Mutating an antibody Fv against an Actinomycetes S1 motif domain-containing protein

Target, the S1 motif domain-containing protein: MQQVGQIVRGRVTKLVPFGAFVRIEDRRDGFEGLVHNTELAAGQVDKPEDIVQVGDDLRVKIIDVDPKRRRITLSRKQAIAAG

Starting Fv, with heavy chain (HC) and light chain (LC) each numbered sequentially: VH: QVQLQQPGTELVKPGASVKLSCKASGYTFTRSGMHWVKQRPGQGLEWIGHIVPLLDTVNYNEKFKRMATLTVDKSSSTAYMQLSSLTSEDSAVYYCARASGLFFMELDYWGQGTSVTVSS VL: EIQMTQTTSSLSASLGDRVTISCRASQDIDDFLNWYQQKPDGTVKLLIYYASKLESGVPSRFSGSGSGTDYSLTISNLEQEDIATYFCQQAYGSTSTFGGGTKLEIK

Computed backbone of the complex, before any changes:
């Protein structure tokens, strides 16, 4: 299980108006990862297409894990800030 | 045992402001978004906006952006919504509701609502 | 913004009936649709999320279906406690909107 605070790699699988869904490298347990628009980059992000596209590899930080709904919340902005 | 406590009623004069509170307990306050919903008497639900306490991010329905301000006090696990320049159209029940995560919008626990009356 | 339409504003049915409440989105919302029950005392509960997933603790006589722009909530074997107003909510856009609600009454 990936832990909150870890920086991992993932690939963008789908874009929706509020962000990008990302599959985490080496994760096969059916969890969905989301990078919300506010976590894609510093500054204002109006739509995810301005920052990423389907198929992109991203470094992202795990900021929340919801085991019950099988969801992970990710931040690209915070992964960049960490270095 | 998630609970969202809201005051039952508020009376305000036209043109004034009110700050509504929503005190949360029974979960990690910073890891769920807090949403606000308006319901006028006999009418449906209107989504006002949400705040994500962990990240201090806010997002508003454009209809409410000029009059509503969402804040939190993390130390008391309390969310606030300030409504400004009130008119009789703003008389309604205002709910706070917890989301199932930081950014997903399944509102799985709701407060009982605060009835705001704008008297003219 | 994404408009949500519940064309039936009120509905009467008998105990034991199967009832279907419809909700239409102004665009494809990719199953990001939730259903809520509001009791006459104002209490609101989440019933269904992501179009068809049953929330924990909700009776299995509630089910959700649909895709794209057209979604439905079905209540099988209607019970007295199901007297309520039912709202759909889109959670696809950067902001959310609710349908106008469908008030369910028992004959």
């Amino acid at each position: 299980m990936q832990q909150v605070g870890q920086i991992v790699r993932g690939r963008v699988t789908k874009l929706v108006p509020f962000g990008a869904f990302v599959r985490i490298e080496d994760r096969r347990d059916g969890f969905e990862g989301l990078v919300h628009n506010t976590e894609l980059a510093a500054g204002q992000v109006d739509k995810p297409e301005d920052i990423v596209q389907v198929g992109d590899d991203l470094r992202v930080k795990i900021i929340d894990v919801d085991p019950k709904r099988r969801r992970i919340t990710l931040s690209r902005k915070q992964a960049i800030a960490a270095g | 045992q998630v609970q969202l406590q809201q005051p039952g009623t508020e009376l305000v004069k036209p043109g004034a402001s009110v700050k509504l509170s929503c005190k949360a307990s029974g979960y990690t306050f910073t890891r769920s978004g807090m949403h606000w919903v308006k319901q006028r008497p006999g009418q449906g639900l209107e989504w006002i906006g949400h705040i994500v306490p962990l990240l201090d991010t806010v997002n508003y329905n454009e209809k409410f952006k000029r009059m509503a301000t969402l804040t939190v006090d993390k130390s008391s696990s309390t969310a606030y919504m300030q409504l400004s320049s009130l008119t009789s159209e703003d008389s309604a029940v205002y709910y706070c509701a917890r989301a199932s995560g930081l950014f997903f919008m399944e509102l799985d626990y709701w407060g009982q609502g605060t009835s705001v009356t704008v008297s003219s | 913004e994404i408009q949500m339409t519940q064309t039936t504003s009120s509905l009467s049915a008998s105990l034991g009936d199967r009832v279907t409440i419809s909700c239409r989105a102004s665009q494809d919302i990719d199953d990001f649709l939730n259903w809520y029950q509001q009791k006459p005392d104002g209490t609101v509960k989440l019933l269904i999320y992501y179009a068809s997933k049953l929330e924990s603790g909700v009776p299995s006589r509630f089910s959700g279906s649909g895709s794209g722009t057209d979604y439905s909530l079905t209540i099988s074997n209607l019970e007295q406690e199901d007297i309520a107003t039912y709202f759909c909510q889109q959670a696809y856009g950067s902001t959310s909107t609710f349908g106008g609600g469908t008030k369910l009454e028992i004959k």

All structures and binding effects described here are computed predictions, not measurements.

Trial 1. HC Phe104→Asp/Glu106→Asp changes two CDR-H3 residues. Phe104 lies against the target's Phe21, Leu34 and Arg71, and Glu106 forms a salt bridge with that arginine. The pair is predicted to stabilize the complex and becomes the running best. Asp104 takes over target Arg71, while Asp106 pairs with target Arg69, which loses its bridge to HC Asp108. Giving each arginine a short acidic partner seems to outweigh the lost aromatic packing, though neither mutation can be credited alone.

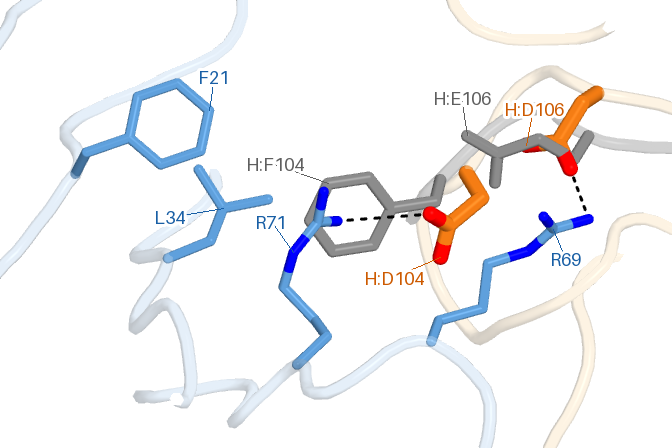
HC Phe104→Asp/Glu106→Asp near target Phe21, Leu34, Arg69 and Arg71, with old side chains in gray, new ones in orange and target residues in blue. These views use one predicted model apiece and draw its polar contacts as dashes; the discussion ignores those that don't recur across predictions.

Trial 2. HC Ser100→Met replaces a CDR-H3 serine that touches target Arg69 and hydrogen-bonds to it. The variant scores below the running best, so serine stays. Methionine still contacts the arginine but makes no hydrogen bond, and Arg69 trades its salt bridge with LC Glu55 for one with HC Asp104. A larger side chain probably disturbs this polar network.

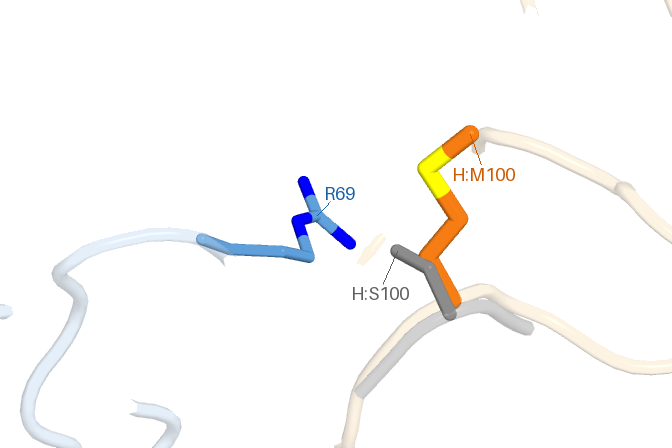
HC Ser100→Met beside target Arg69.

Trial 3. LC Tyr92→Asn alters CDR-L3, where the tyrosine rests on the target's Val16 and Pro17. Predicted affinity decreases sharply, and the mutation is dropped. Asparagine reaches only Pro17. A small polar amide is likely a poor cover for these nonpolar residues, and a new contact between HC Thr57 and target Thr38 does not make up for it.

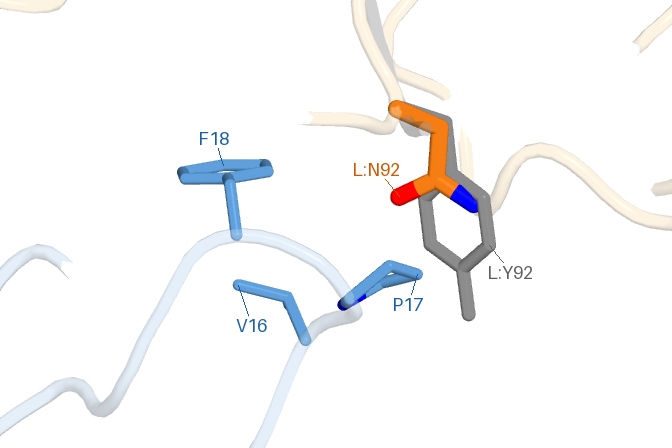
LC Tyr92→Asn with target Val16, Pro17 and Phe18.

Trial 4. LC Tyr92→Leu puts an aliphatic side chain in place of the same ring over target Val16 and Pro17. This is predicted to be deleterious, though less so than asparagine, and tyrosine is kept. Leucine holds on to both contacts. The order of the three residues suggests that nonpolar coverage helps here and that a broad, flat ring provides it best.

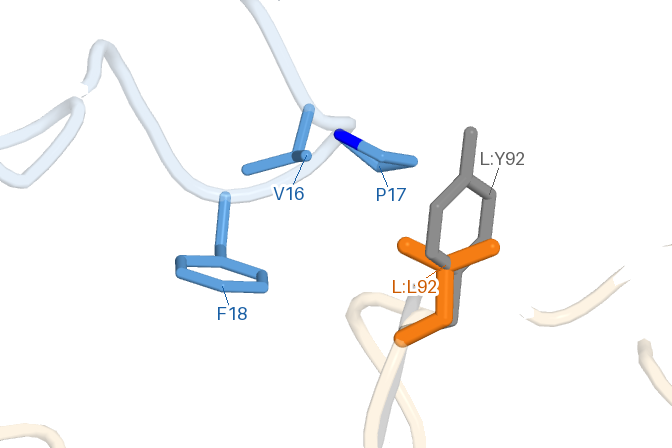
LC Tyr92→Leu with target Val16, Pro17 and Phe18.

Trial 5. HC Phe103→Ser removes a CDR-H3 ring that sits against the target's His36, Glu39 and Thr73. It is predicted to destabilize the complex severely and is rejected. Serine retains only the His36 contact. Phenylalanine apparently fills a space between these target residues that a small hydroxyl side chain cannot span.

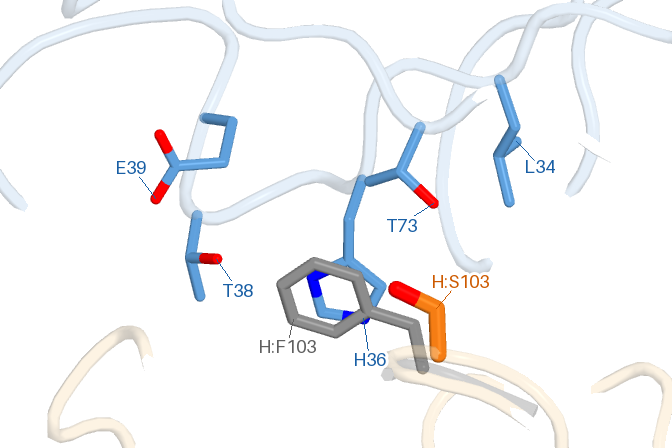
HC Phe103→Ser among target Leu34, His36, Thr38, Glu39 and Thr73.

Trial 6. HC Thr57→Tyr enlarges a CDR-H2 residue that only grazes target Thr38. Predicted binding is improved, and Tyr57 joins the running best. The ring packs against both His36 and Thr38 on the target, while HC Phe103 exchanges its contact with target Glu39 for one with Thr38. The gain plausibly comes from covering surface that threonine hardly reaches, so that two aromatic rings now share this patch.

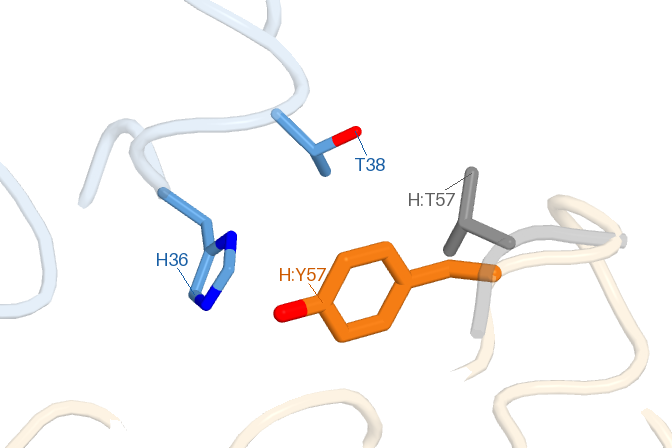
HC Thr57→Tyr next to target His36 and Thr38.

Trial 7. LC Asp30→Glu lengthens the CDR-L1 acid that forms a salt bridge with target Lys14. The mutation is predicted to be neutral, and the running best keeps aspartate. Glutamate makes the same bridge, presumably because a flexible lysine can meet a carboxylate at either distance.

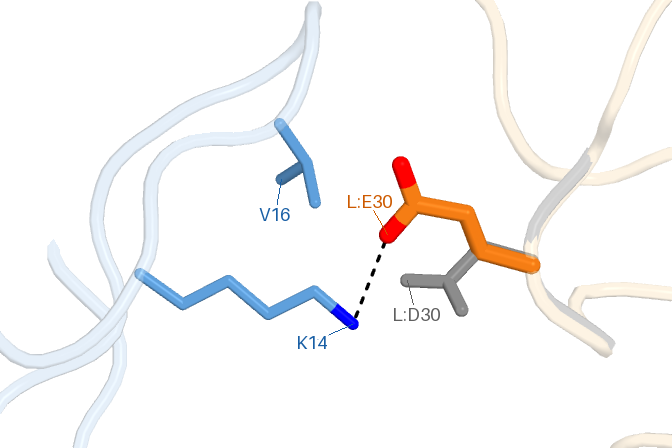
LC Asp30→Glu with target Lys14 and Val16.

Trial 8. LC Ala91→Gly takes the methyl group off a CDR-L3 residue in marginal contact with target Phe18. Predicted binding is essentially unchanged, so alanine remains. Glycine is similarly peripheral, and although HC Leu102 loses its contact with target Ile63, the cost does not show. The methyl seems to contribute little.

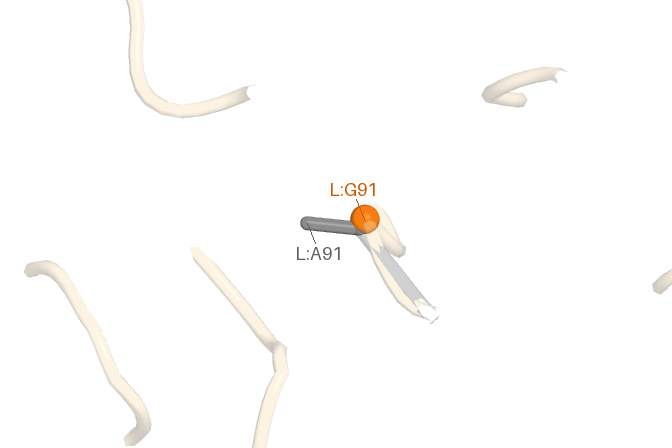
LC Ala91→Gly, with no target residue close enough to be drawn.

Trial 9. LC Tyr49→Asp changes a framework tyrosine that lies against target Arg69. The variant scores far below the running best and is discarded. Aspartate does form a salt bridge with the arginine, but the ring's packing is gone. Arg69 already has acidic partners in HC Asp106 and LC Glu55, so another probably adds little, whereas an aromatic face can shield the arginine and interact with its positive charge.

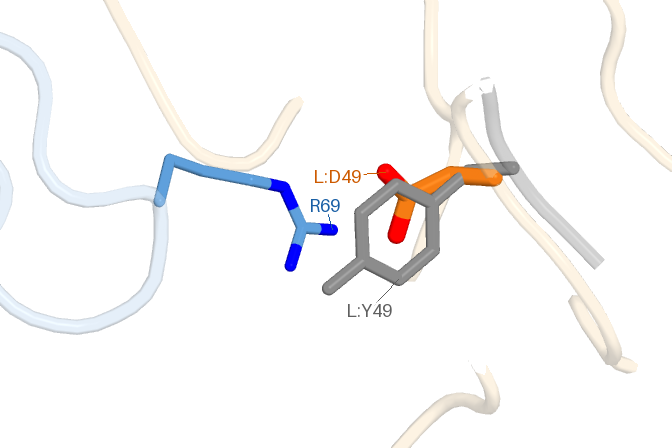
LC Tyr49→Asp beside target Arg69.

Trial 10. HC Asp108→Lys reverses the charge of a CDR-H3 residue that just brushes target Lys68. Predicted affinity decreases, and aspartate is retained. The new lysine sits close to Lys68, which also loses its salt bridge with LC Glu55. Repulsion is the likely cause, a reminder that charge can matter even where direct contact is slight.

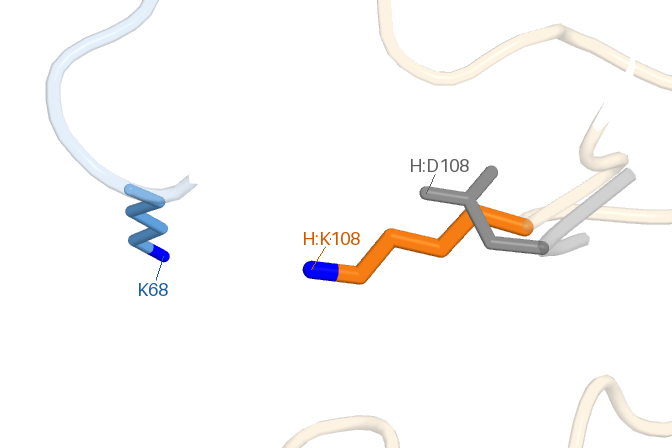
HC Asp108→Lys near target Lys68.

Trial 11. HC Ser100→Glu/LC Tyr49→Met changes two neighbors of target Arg69: both touch it, and the serine also hydrogen-bonds to it. The combination is predicted to destabilize the complex and is not carried forward. Glu100 gains a salt bridge with Arg69 but lies near the like charge of target Asp66, and Met49 hardly reaches the arginine. Either could be responsible, and the result fits the earlier signs that HC position 100 suits a small residue and LC position 49 a ring.

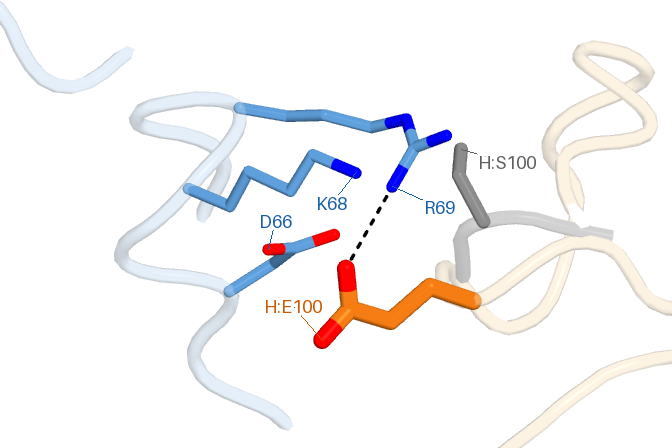
HC Ser100→Glu with target Asp66, Lys68 and Arg69.

Trial 12. HC Leu54→Asn/Leu102→Lys makes two leucines polar. Leu54 in CDR-H2 skims target Ile63, while Leu102 in CDR-H3 packs against the target's Ile63, Asp64 and Thr73. Predicted binding is greatly reduced, and both leucines stay. Asn54 has no stable contact, and Lys102 loses Thr73 without forming a salt bridge to Asp64. HC Leu55 also comes away from target Glu39 and Ile63. The nonpolar cluster around Ile63 appears to loosen, although the share of each mutation is unknown.

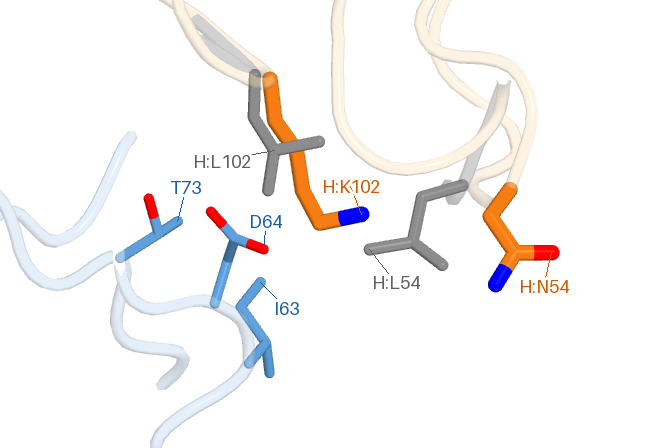
HC Leu54→Asn/Leu102→Lys near target Ile63, Asp64 and Thr73.

Trial 13. LC Ser94→Thr adds a methyl group to a CDR-L3 residue that lightly touches target Pro17. Predicted affinity increases, making this the running best. Threonine packs against the target's Pro17 and Phe18. CDR-H3 contacts shift too: HC Ser100 leaves target Arg69 to hydrogen-bond with target Asp66, as does the backbone of HC Gly101, and HC Arg98 ends up near the like charge of target Lys68. Extra nonpolar contact is the simplest explanation, but the new hydrogen bonds may contribute.

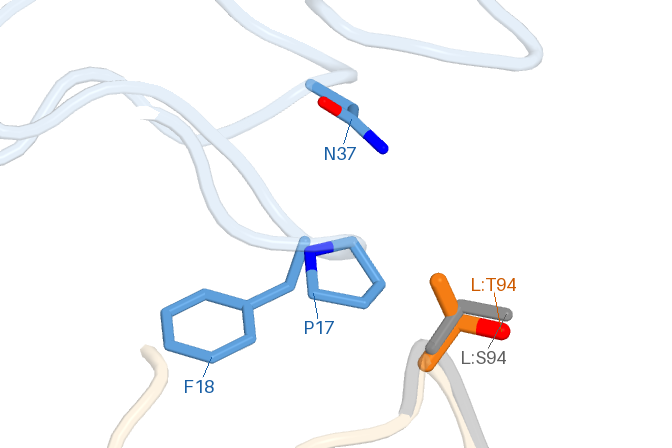
LC Ser94→Thr with target Pro17, Phe18 and Asn37.

Trial 14. HC Ser100→Leu/Leu102→Pro alters the serine now hydrogen-bonded to target Asp66 and the leucine lying on target Ile63, Asp64 and Thr73. The pair is predicted to be strongly deleterious and is set aside. Leu100 touches Asp66 but cannot replace the hydrogen bond, the one from the HC Gly101 backbone disappears as well, and Pro102 misses Ile63. Bulk at position 100 and a constrained backbone at 102 could each distort the loop, and this trial does not separate them.

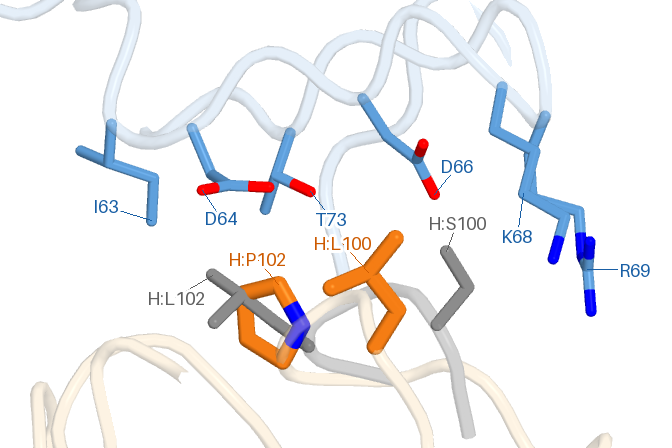
HC Ser100→Leu/Leu102→Pro with target Ile63, Asp64, Asp66, Lys68, Arg69 and Thr73.

Trial 15. HC Tyr57→Leu/LC Asp30→Gln replaces the ring on target His36 and Thr38 together with the acid paired to target Lys14. The variant scores well below the running best, a large loss, so neither mutation is adopted. Leu57 keeps only Thr38, and uncharged Gln30 merely grazes target Lys14 and Val16. The CDR-H3 hydrogen bonds to target Asp66 also vanish as HC Ser100 returns to target Arg69. Lost ring contact and the lost salt bridge probably both count, in unknown proportions.

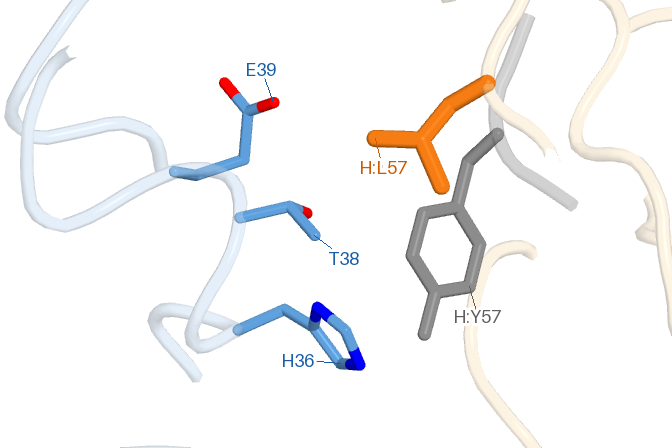
HC Tyr57→Leu near target His36, Thr38 and Glu39.

Trial 16. HC Asp106→Arg reverses the charge of the CDR-H3 residue bridging to target Arg69. Predicted affinity decreases steeply, and aspartate stays. The variant has no reliably predicted binding arrangement, so its contacts cannot be interpreted. A reasonable guess is that a bulky positive side chain both removes the salt bridge and repels the target's Lys68 and Arg69.

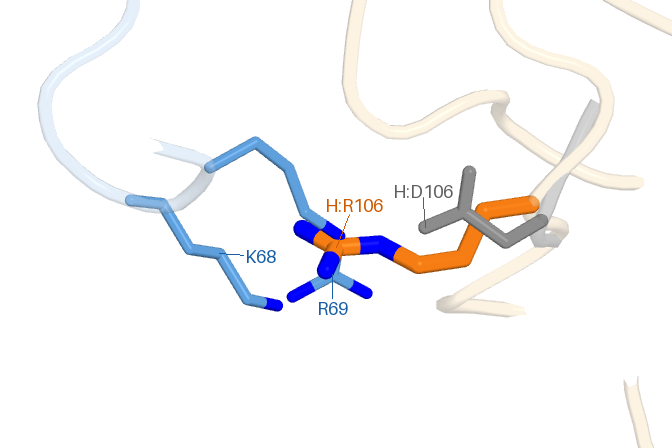
HC Asp106→Arg laid onto the earlier design's pose, with target Lys68 and Arg69.

Trial 17. LC Thr94→Ile swaps a hydroxyl for more hydrocarbon at the residue touching target Pro17 and Phe18. The effect is predicted to be neutral, and the running best keeps threonine. Isoleucine contacts Phe18 but no longer Pro17. Since both branched residues do better than serine, reaching Phe18 may matter more than having a hydroxyl.

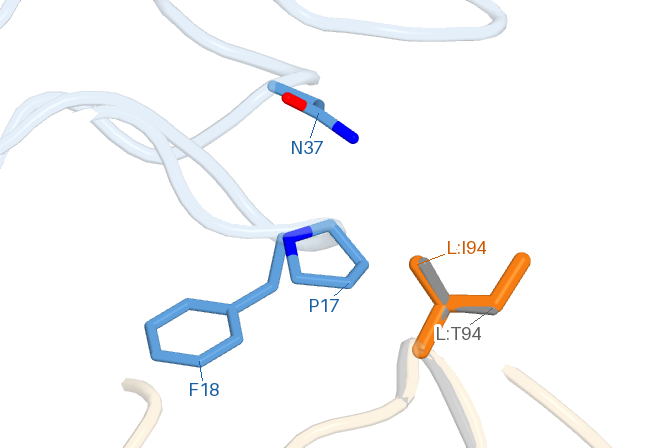
LC Thr94→Ile with target Pro17, Phe18 and Asn37.

The best design overall comes from trial 13 and carries HC Thr57→Tyr/Phe104→Asp/Glu106→Asp and LC Ser94→Thr. Its predicted binding is much improved over the start, and its interface is modelled with confidence.

Final Fv: VH: QVQLQQPGTELVKPGASVKLSCKASGYTFTRSGMHWVKQRPGQGLEWIGHIVPLLDYVNYNEKFKRMATLTVDKSSSTAYMQLSSLTSEDSAVYYCARASGLFDMDLDYWGQGTSVTVSS VL: EIQMTQTTSSLSASLGDRVTISCRASQDIDDFLNWYQQKPDGTVKLLIYYASKLESGVPSRFSGSGSGTDYSLTISNLEQEDIATYFCQQAYGTTSTFGGGTKLEIK

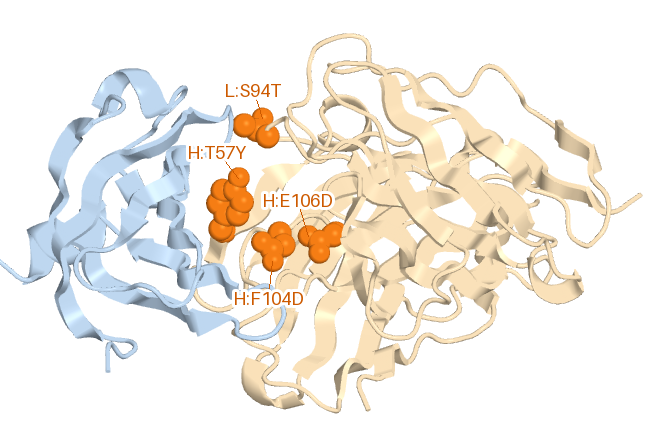
The whole final complex, with the target in pale blue, the binder in pale orange and side chains that differ from the start as orange spheres.

For this target, the predictions favor acidic side chains facing its basic residues: HC Asp104 at Arg71, HC Asp106 at Arg69, HC Asp108 at Lys68, LC Glu55 at both Lys68 and Arg69, and either aspartate or glutamate at LC position 30 for Lys14. Target Arg69 also wants the ring of LC Tyr49. Nearby, small, polar HC Ser100 and the HC Gly101 backbone hydrogen-bond to target Asp66, while HC Arg31 pairs with target Asp64.

Elsewhere the predictions favor aromatic and nonpolar packing. HC Phe103 and Tyr57 cover the target's His36 and Thr38, and HC Leu55 and Leu102 meet its Ile63. LC Tyr92 lies over target Val16 and Pro17, LC Phe32 sits on Val16, Phe18 and Phe21, and a branched residue at LC position 94 reaches Phe18. The support for the leucines comes only from paired mutations and modelled contacts, and LC Phe32 is untested.

The predictions argue against positive charge at HC positions 106 and 108, bulk at HC position 100, and smaller replacements for HC Phe103, LC Tyr49 or LC Tyr92, even when the replacement offers a new salt bridge.